The target is a lipoyl-binding domain-containing protein from Bacteroidales.

Target sequence: MKQIEIEIDGIKYKTFVREDRFRASCYNSMNETHATEVFPPIAGKVIDIIPVGTKIKKGDVVATIEAMKMYNRIFSPVKGIVKEVHYSVGDNAVRSTSLVIIEKK

Starting binder sequence: GPDRQTFYTRDENGRLTHRAEVRKSGRVRATSLSEEPKVRDWLLPKPNVPSLDVIVGQKGRTVVVVSEDNEIYILLAPPDQ

Predicted starting complex, target first:
């Protein structure tokens, strides 16, 4: 097991993972959405974002945001095609501006 | 197999602040221990997530589930507006 540190609301917590290469995924609470406009659930730096025109399924990664000392994957709530992308890699995402708009299929 | 796992979060002074339960169904329940119980439920994206740790942020709005499969699930309360 490997000890890691995460940060929640400015407070640091020590925990552990089995291996160095863990993957983080960020979800809103239990509310299901059929939203075609996907907002970042947490503010942070955009590490990667899906391009316009990509065919996607529910659960595909639309963006990765650096926050909480982790790279957090953000998923599409719907199947469809990426119609608009509102950030570039290196931008600071804010919760009030959506990441992408999806044309639902 | 166990139907649920229980984890505790401590503050920087080592005092227990939250209890979290991960159920076989994928339900995660966090309970505040510092006052009258405040309970919030989350749902993991899949059932049967054997977990190594669960951390509840002190505001009760963030739950981090560290799975045995090197996945970290971050469950956030929705924005207020």
């Amino acid at each position: 097991m490997k000890q890691i540190e995460i940060e929640i609301d400015g407070i640091k917590y020590k925990t552990f993972v089995r291996e160095d290469r863990f993957r983080a995924s960020c979800y809103n609470s239990m509310n299901e959405t059929h939203a075609t406009e996907v907002f970042p659930p947490i503010a942070g730096k955009v590490i990667d974002i899906i391009p316009v025109g990509t065919k996607i399924k529910k659960g595909d990664v639309v963006a990765t945001i650096e926050a909480m000392k982790m790279y957090n994957r953000i998923f599409s709530p719907v199947k469809g095609i990426v119609k608009e992308v509102h950030y570039s890699v290196g931008d600071n995402a804010v919760r009030s501006t959506s990441l992408v708009i999806i044309e639902k299929k | 197999g166990p139907d649920r796992q229980t984890f505790y979060t401590r503050d920087e002074n080592g005092r227990l602040t939250h209890r979290a339960e991960v159920r076989k169904s994928g339900r995660v329940r966090a309970t505040s221990l510092s006052e009258e119980p405040k309970v919030r439920d989350w749902l993991l994206p899949k059932p049967n997530v054997p977990s190594l740790d669960v951390i509840v942020g002190q505001k009760g709005r963030t739950v981090v589930v560290v799975s045995e499969d090197n996945e970290i699930y971050i469950l956030l309360a929705p924005p207020d507006q």

All structures and effects described here come from computation, not from experiment.

Design 1 introduces W42I+P45L+L75F into the starting minibinder and ranks better. Binder positions 42 and 45 give up their packing on target S29 and Y27, while F75 lies against Y27 as the leucine did. Elsewhere, binder T62 gains packing and a backbone hydrogen bond at target P41, and binder I74 trades target M68 for target I42. The benefit may come from this closer fit around P41, but no single replacement can be credited. Design 1 becomes the template, the best design so far and the one on which further replacements are made.

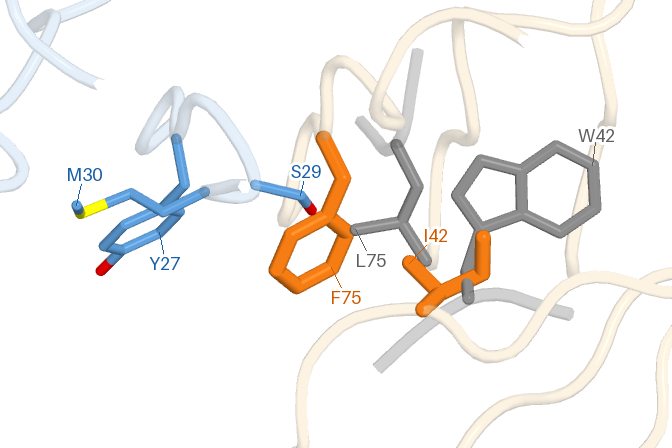
Binder replacements L75F and W42I near target Y27, S29 and M30, with old side chains in gray, new ones in orange and target residues in blue. Each close-up shows one of several predicted models, with close polar atoms joined by dashes; the text goes by what most predictions agree on, which may be fewer bonds.

Design 2, R10Y+I74T+L76R, is far less likely to bind, by the model, and has no reliable docked structure. In the template, binder R10 only grazes target Y13, but I74 and L76 belong to a strand that pairs with the target's backbone at S25, Y27 and S29. I74 rests on target C26, P41 and I42, and L76 on N28, F39, P41 and R95. Placing polar or charged groups on this largely nonpolar surface is a plausible cause, although the replacements are not separated.

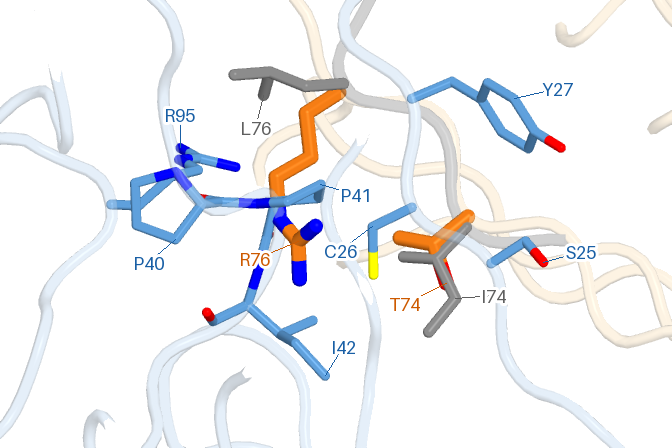
L76R and I74T overlaid on the template's pose, near target C26, Y27, P41 and R95.

Design 3 carries F75L+L76F+P78S. It ranks far worse, and the model cannot place it with confidence. Previously, binder F75 lay on target Y27, L76 against F39 and P41, and P78 on S29. Phenylalanine may be too bulky for the leucine's site, or serine may loosen a loop that proline holds in shape.

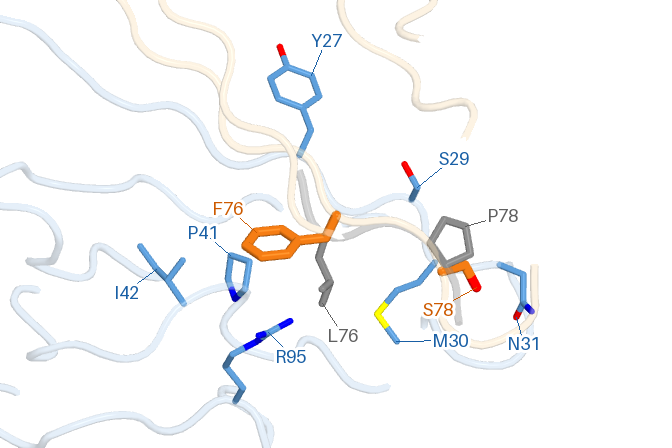
L76F and P78S near target Y27, S29, P41 and R95.

In design 4, D69E+F75L+P78S is predicted to destabilize the complex greatly, again leaving the binder's position uncertain. Binder D69 had no consistent contact with the target. This design keeps L76 but shares F75L+P78S with design 3, which points toward the altered packing on target Y27 or S29. Since the starting binder docks with L75, P78S is the stronger suspect.

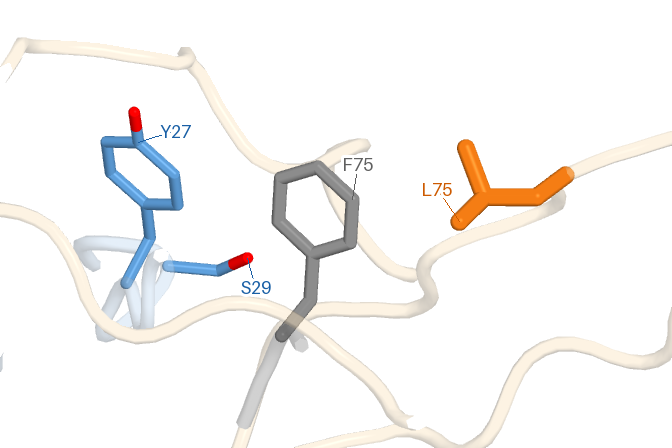
F75L overlaid on the template's pose, near target Y27 and S29.

Design 5 makes the replacement T9M and ranks about the same as the template. Binder T9 sat against target Y13, whereas methionine finds no lasting partner, and the hydrogen bond from binder Q58 to Y13 also disappears. These contacts seem to contribute little. The template keeps T9.

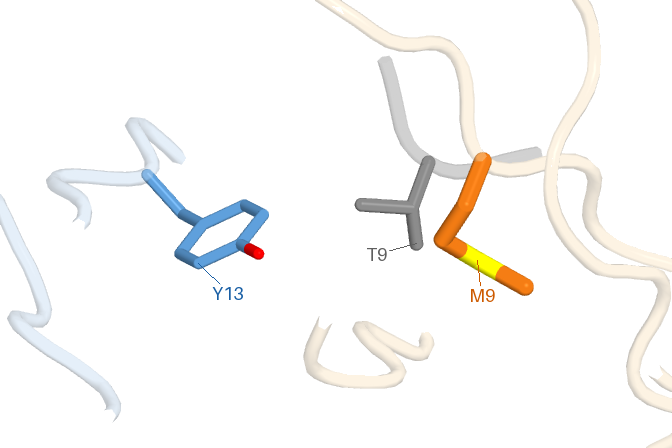
T9M beside target Y13.

With R61N, design 6 becomes much less likely to bind, by the model. No dependable pose emerges, even though binder R61 made only glancing contact with target R95. The contacts do not explain so large an effect. The arginine may help to shape the binder's loop, and it stays in the template.

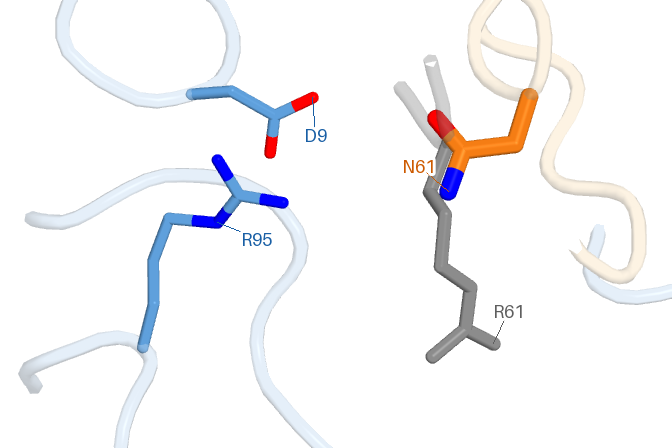
R61N near target D9 and R95.

Design 7 combines L45P+E68A+F75L and is predicted to stabilize the complex. The restored binder P45 packs on target Y27 again, and L75 keeps the contact that phenylalanine made with the same ring. A68 gives up the glutamate's salt bridge to target R18 and now scarcely reaches it. That salt bridge is evidently dispensable here, and leucine suits position 75 well enough, but the source of the gain is not isolated. Design 7 becomes the template, differing from the start only by W42I+E68A.

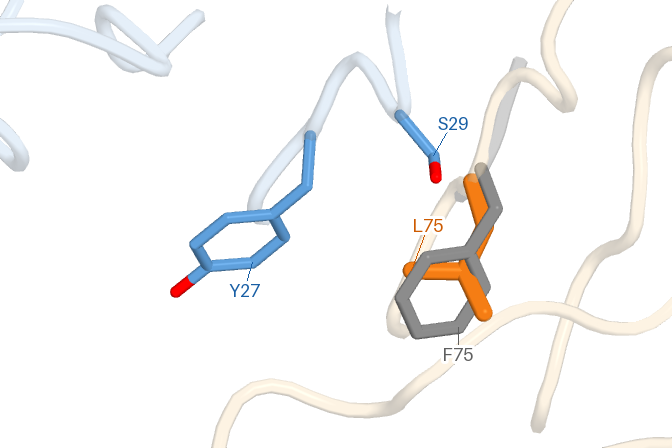
F75L beside target Y27 and S29.

Design 8, L52Q, leaves the ranking essentially unchanged. Binder L52 only brushed target M1, F16 and R18, while glutamine forms a hydrogen bond to the backbone of F16. Binder A68 gains a hydrogen bond to target R18, and binder N70 shifts from target E19 to R21. A new hydrogen bond often just takes the place of one made to water, which may explain why the exchanges cancel. L52 is retained.

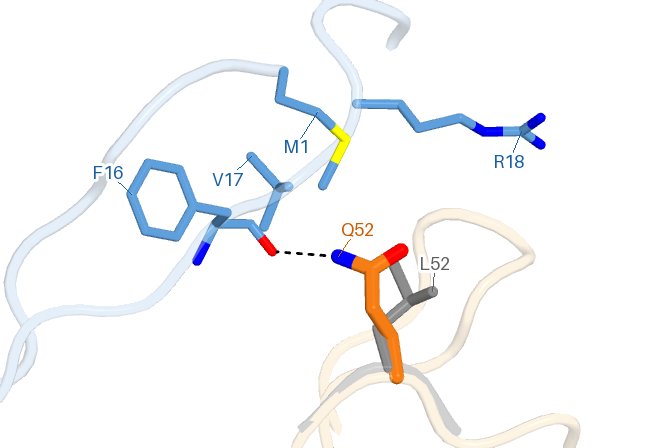
L52Q near target M1, F16, V17 and R18.

Design 9 contains L76R and ranks far worse, with no trustworthy model of the complex. The binder's leucine fitted among target N28, F39, P41 and R95. Arginine would bring a long, positively charged side chain against nonpolar rings and close to another arginine. This replacement is enough by itself to upset the prediction, so it could also account for design 2.

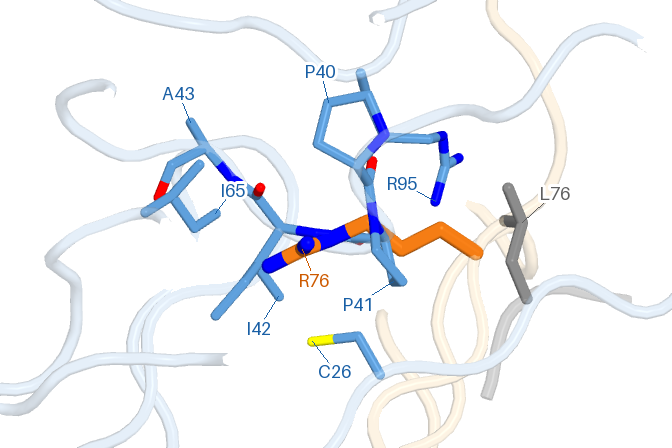
L76R overlaid on the template's pose, near target P40, P41, I42 and R95.

Design 10 has L76Q, and the model finds it far less likely to bind. Its docking is also unresolved. Glutamine is uncharged and near leucine in size, so repulsion from target R95 cannot be the whole explanation at binder position 76. More probably, the surface formed by target F39 and P41 needs a hydrophobic partner and offers a polar group little in return for the water it sheds.

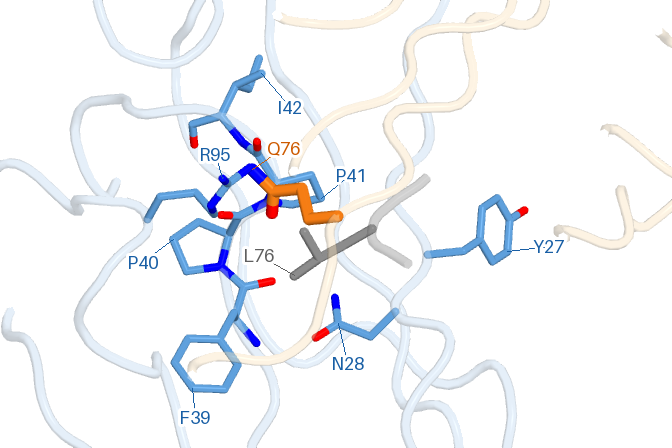
L76Q overlaid on the template's pose, near target N28, F39, P41 and R95.

In design 11, I42H is predicted to destabilize the complex strongly. The binder's isoleucine was at the limit of contact with target S29, and histidine has no persistent contact. Other losses appear at a distance: binder T62 no longer packs on target P41, nor L76 on R95, and N70 loses its hydrogen bond to E19. Position 42 may therefore act indirectly, through the way the binder's sheet sits on the target. Isoleucine remains.

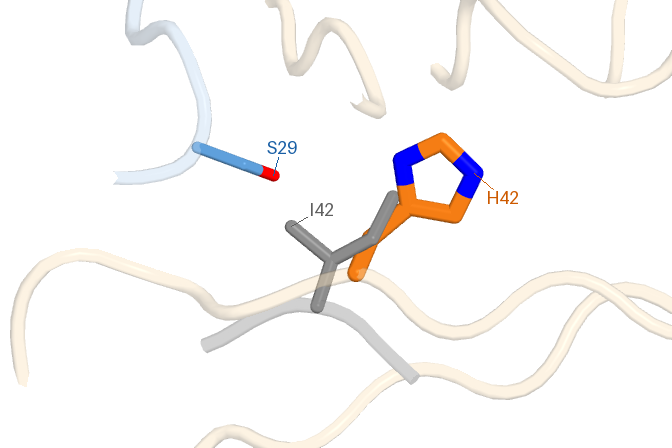
Binder I42H near target S29.

Design 12 brings together I55H+R61K+E71Q and ranks much worse. Binder I55 covered target Y13 and T15, but histidine keeps only Y13. K61 is barely within reach of target R95, the like charge that R61 lay beside. Q71 loses the salt bridge to target R23 and the hydrogen bond to S25 that glutamate provided. Both the reduced packing and the missing charge pair could contribute, and their shares are unknown.

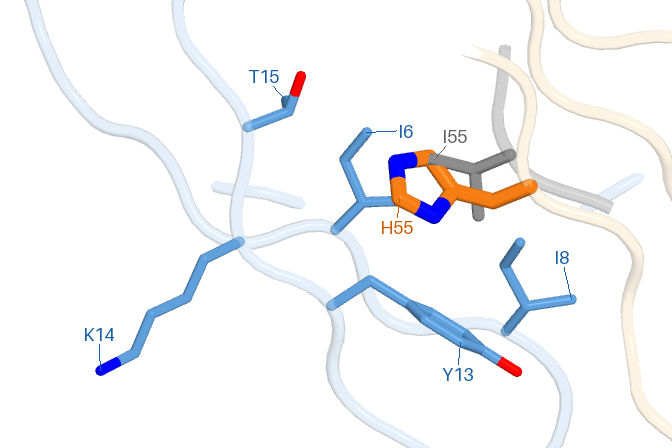
I55H near target I6, I8, Y13 and T15.

Design 13, E71R+I74V+L76R, is far less likely to bind, by the model, which settles on no clear pose. Arginine at binder position 71 would confront target R23 with a like charge, and valine at 74 would offer less surface to target C26, P41 and I42. However, L76R alone has the same result, so this design says little about the other replacements.

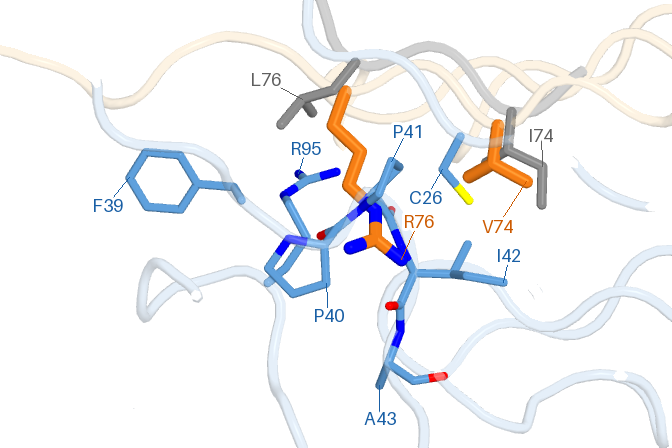
I74V and L76R overlaid on the template's pose, near target C26, F39, P41, I42 and R95.

For design 14, I74F+L76E+Q81Y, the ranking is far worse and the binding mode is uncertain. Binder Q81 had no regular target contact, whereas I74 and L76 both pressed on target P41. Glutamate might in principle pair with target R95, but it would also put a charge beside F39 and P41, and phenylalanine could crowd C26. The result agrees with a need for leucine-like chemistry at 76 without isolating it.

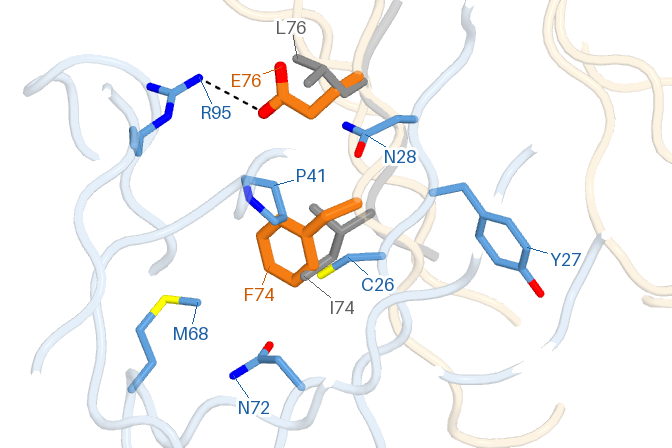
I74F and L76E near target C26, N28, P41 and R95.

Design 15 introduces P45F+A77Q+Q81S, which is predicted to destabilize the complex severely. The binder cannot be positioned reliably. In the template, its P45 rests on target Y27, A77 lightly touches S29, and Q81 is free of the interface. Proline is not indispensable at 45, since design 1 has leucine there. The bulk of phenylalanine, or of glutamine just beyond L76, may be the difficulty.

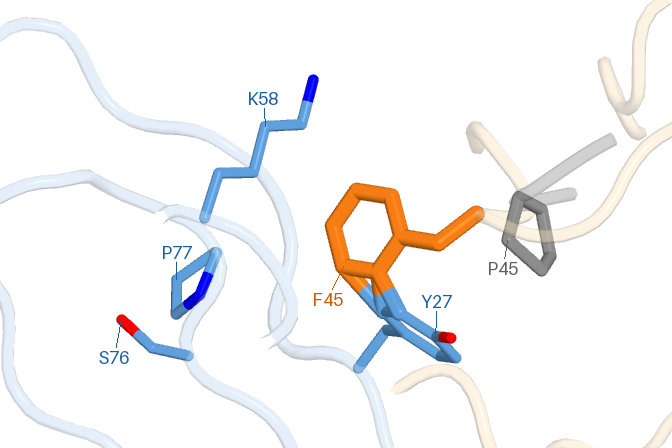
P45F near target Y27.

Design 16, with P78D, ranks far worse and yields no convincing docked arrangement. Binder P78 lay against target S29, just past the end of the paired strands. Aspartate replaces its rigid, nonpolar ring with a charged side chain and a freer backbone. Together with the P78S combinations in designs 3 and 4, this suggests that proline helps to hold this end of the interface in place.

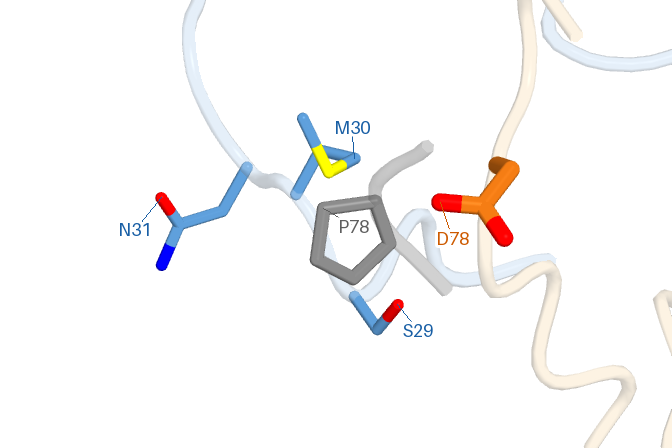
P78D near target S29, M30 and N31.

Design 17 makes the replacement V56Y and is much less likely to bind, by the model. Valine and tyrosine at this binder position both just skim target Y13. Binder I55 gains packing on target I6, and V66 on T15 and V17, but L76 loses target R95 and N70 its hydrogen bond to E19. The larger ring may shift the binder's seating, although the local contacts give no clear reason for the decline. V56 is kept.

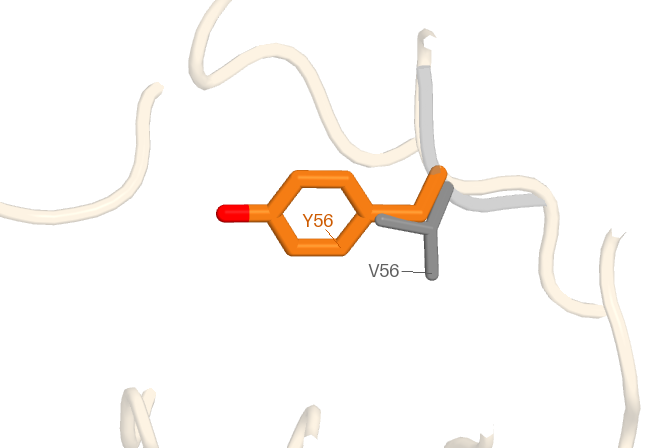
V56Y, with no target residue close enough to be drawn.

Design 18 carries K59Y and ranks better. The binder's lysine hardly reached target D9 and R95, whereas tyrosine packs against D9. Binder R61 now packs on target R95 and L76 gains a backbone hydrogen bond to S29, while T62 loses its hydrogen bond to R95. The broad ring probably makes better use of this edge than a flexible lysine that formed no salt bridge, and removing a positive charge near R95 may also help. K59Y is carried forward.

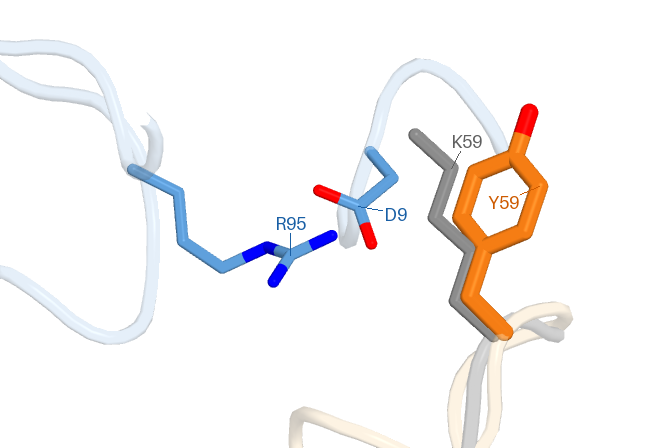
K59Y near target D9 and R95.

Design 18 is the best overall. It differs from the starting binder by W42I+K59Y+E68A, ranks far better than it, and has a confidently predicted interface.

Final binder sequence: GPDRQTFYTRDENGRLTHRAEVRKSGRVRATSLSEEPKVRDILLPKPNVPSLDVIVGQYGRTVVVVSADNEIYILLAPPDQ

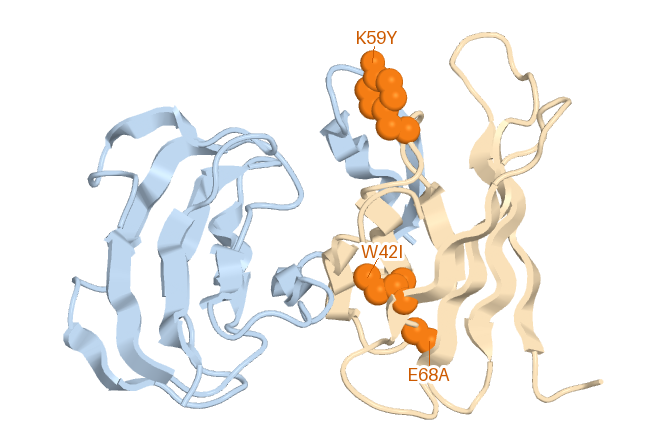
The whole final complex, with the target in pale blue, the binder in pale orange and the side chains that differ from the start as orange spheres.

Against this target, the predictions favor a binder strand, here residues 70 to 76, that pairs with the target's backbone from R23 to S29 and presents nonpolar side chains to the adjoining surface. Binder I72 covers target F22 and A24, I74 covers C26, P41 and I42, and L76 meets N28, F39, P41 and R95. The evidence is firmest for leucine at 76, where either arginine or glutamine alone undoes the predicted complex. Proline is favored at 78, against target S29, while binder P45, Y73 and L75 pack on target Y27. Binder E71 complements target R23 or R73, though its contribution is not isolated.

Beside that strand, binder I55 lies on target Y13 and T15, T62 on I8 and P41, and the model prefers tyrosine to lysine at 59, next to target D9. Binder positions 9 and 52 tolerate the replacements tried, and the salt bridge from position 68 to target R18 can be spared. The predictions argue against polar or charged side chains at 76 and 78, and against histidine at 42, tyrosine at 56 and asparagine at 61. Binder I42, V56 and R61 make limited direct contact with the target, yet the modelled complex is sensitive to replacing each of them.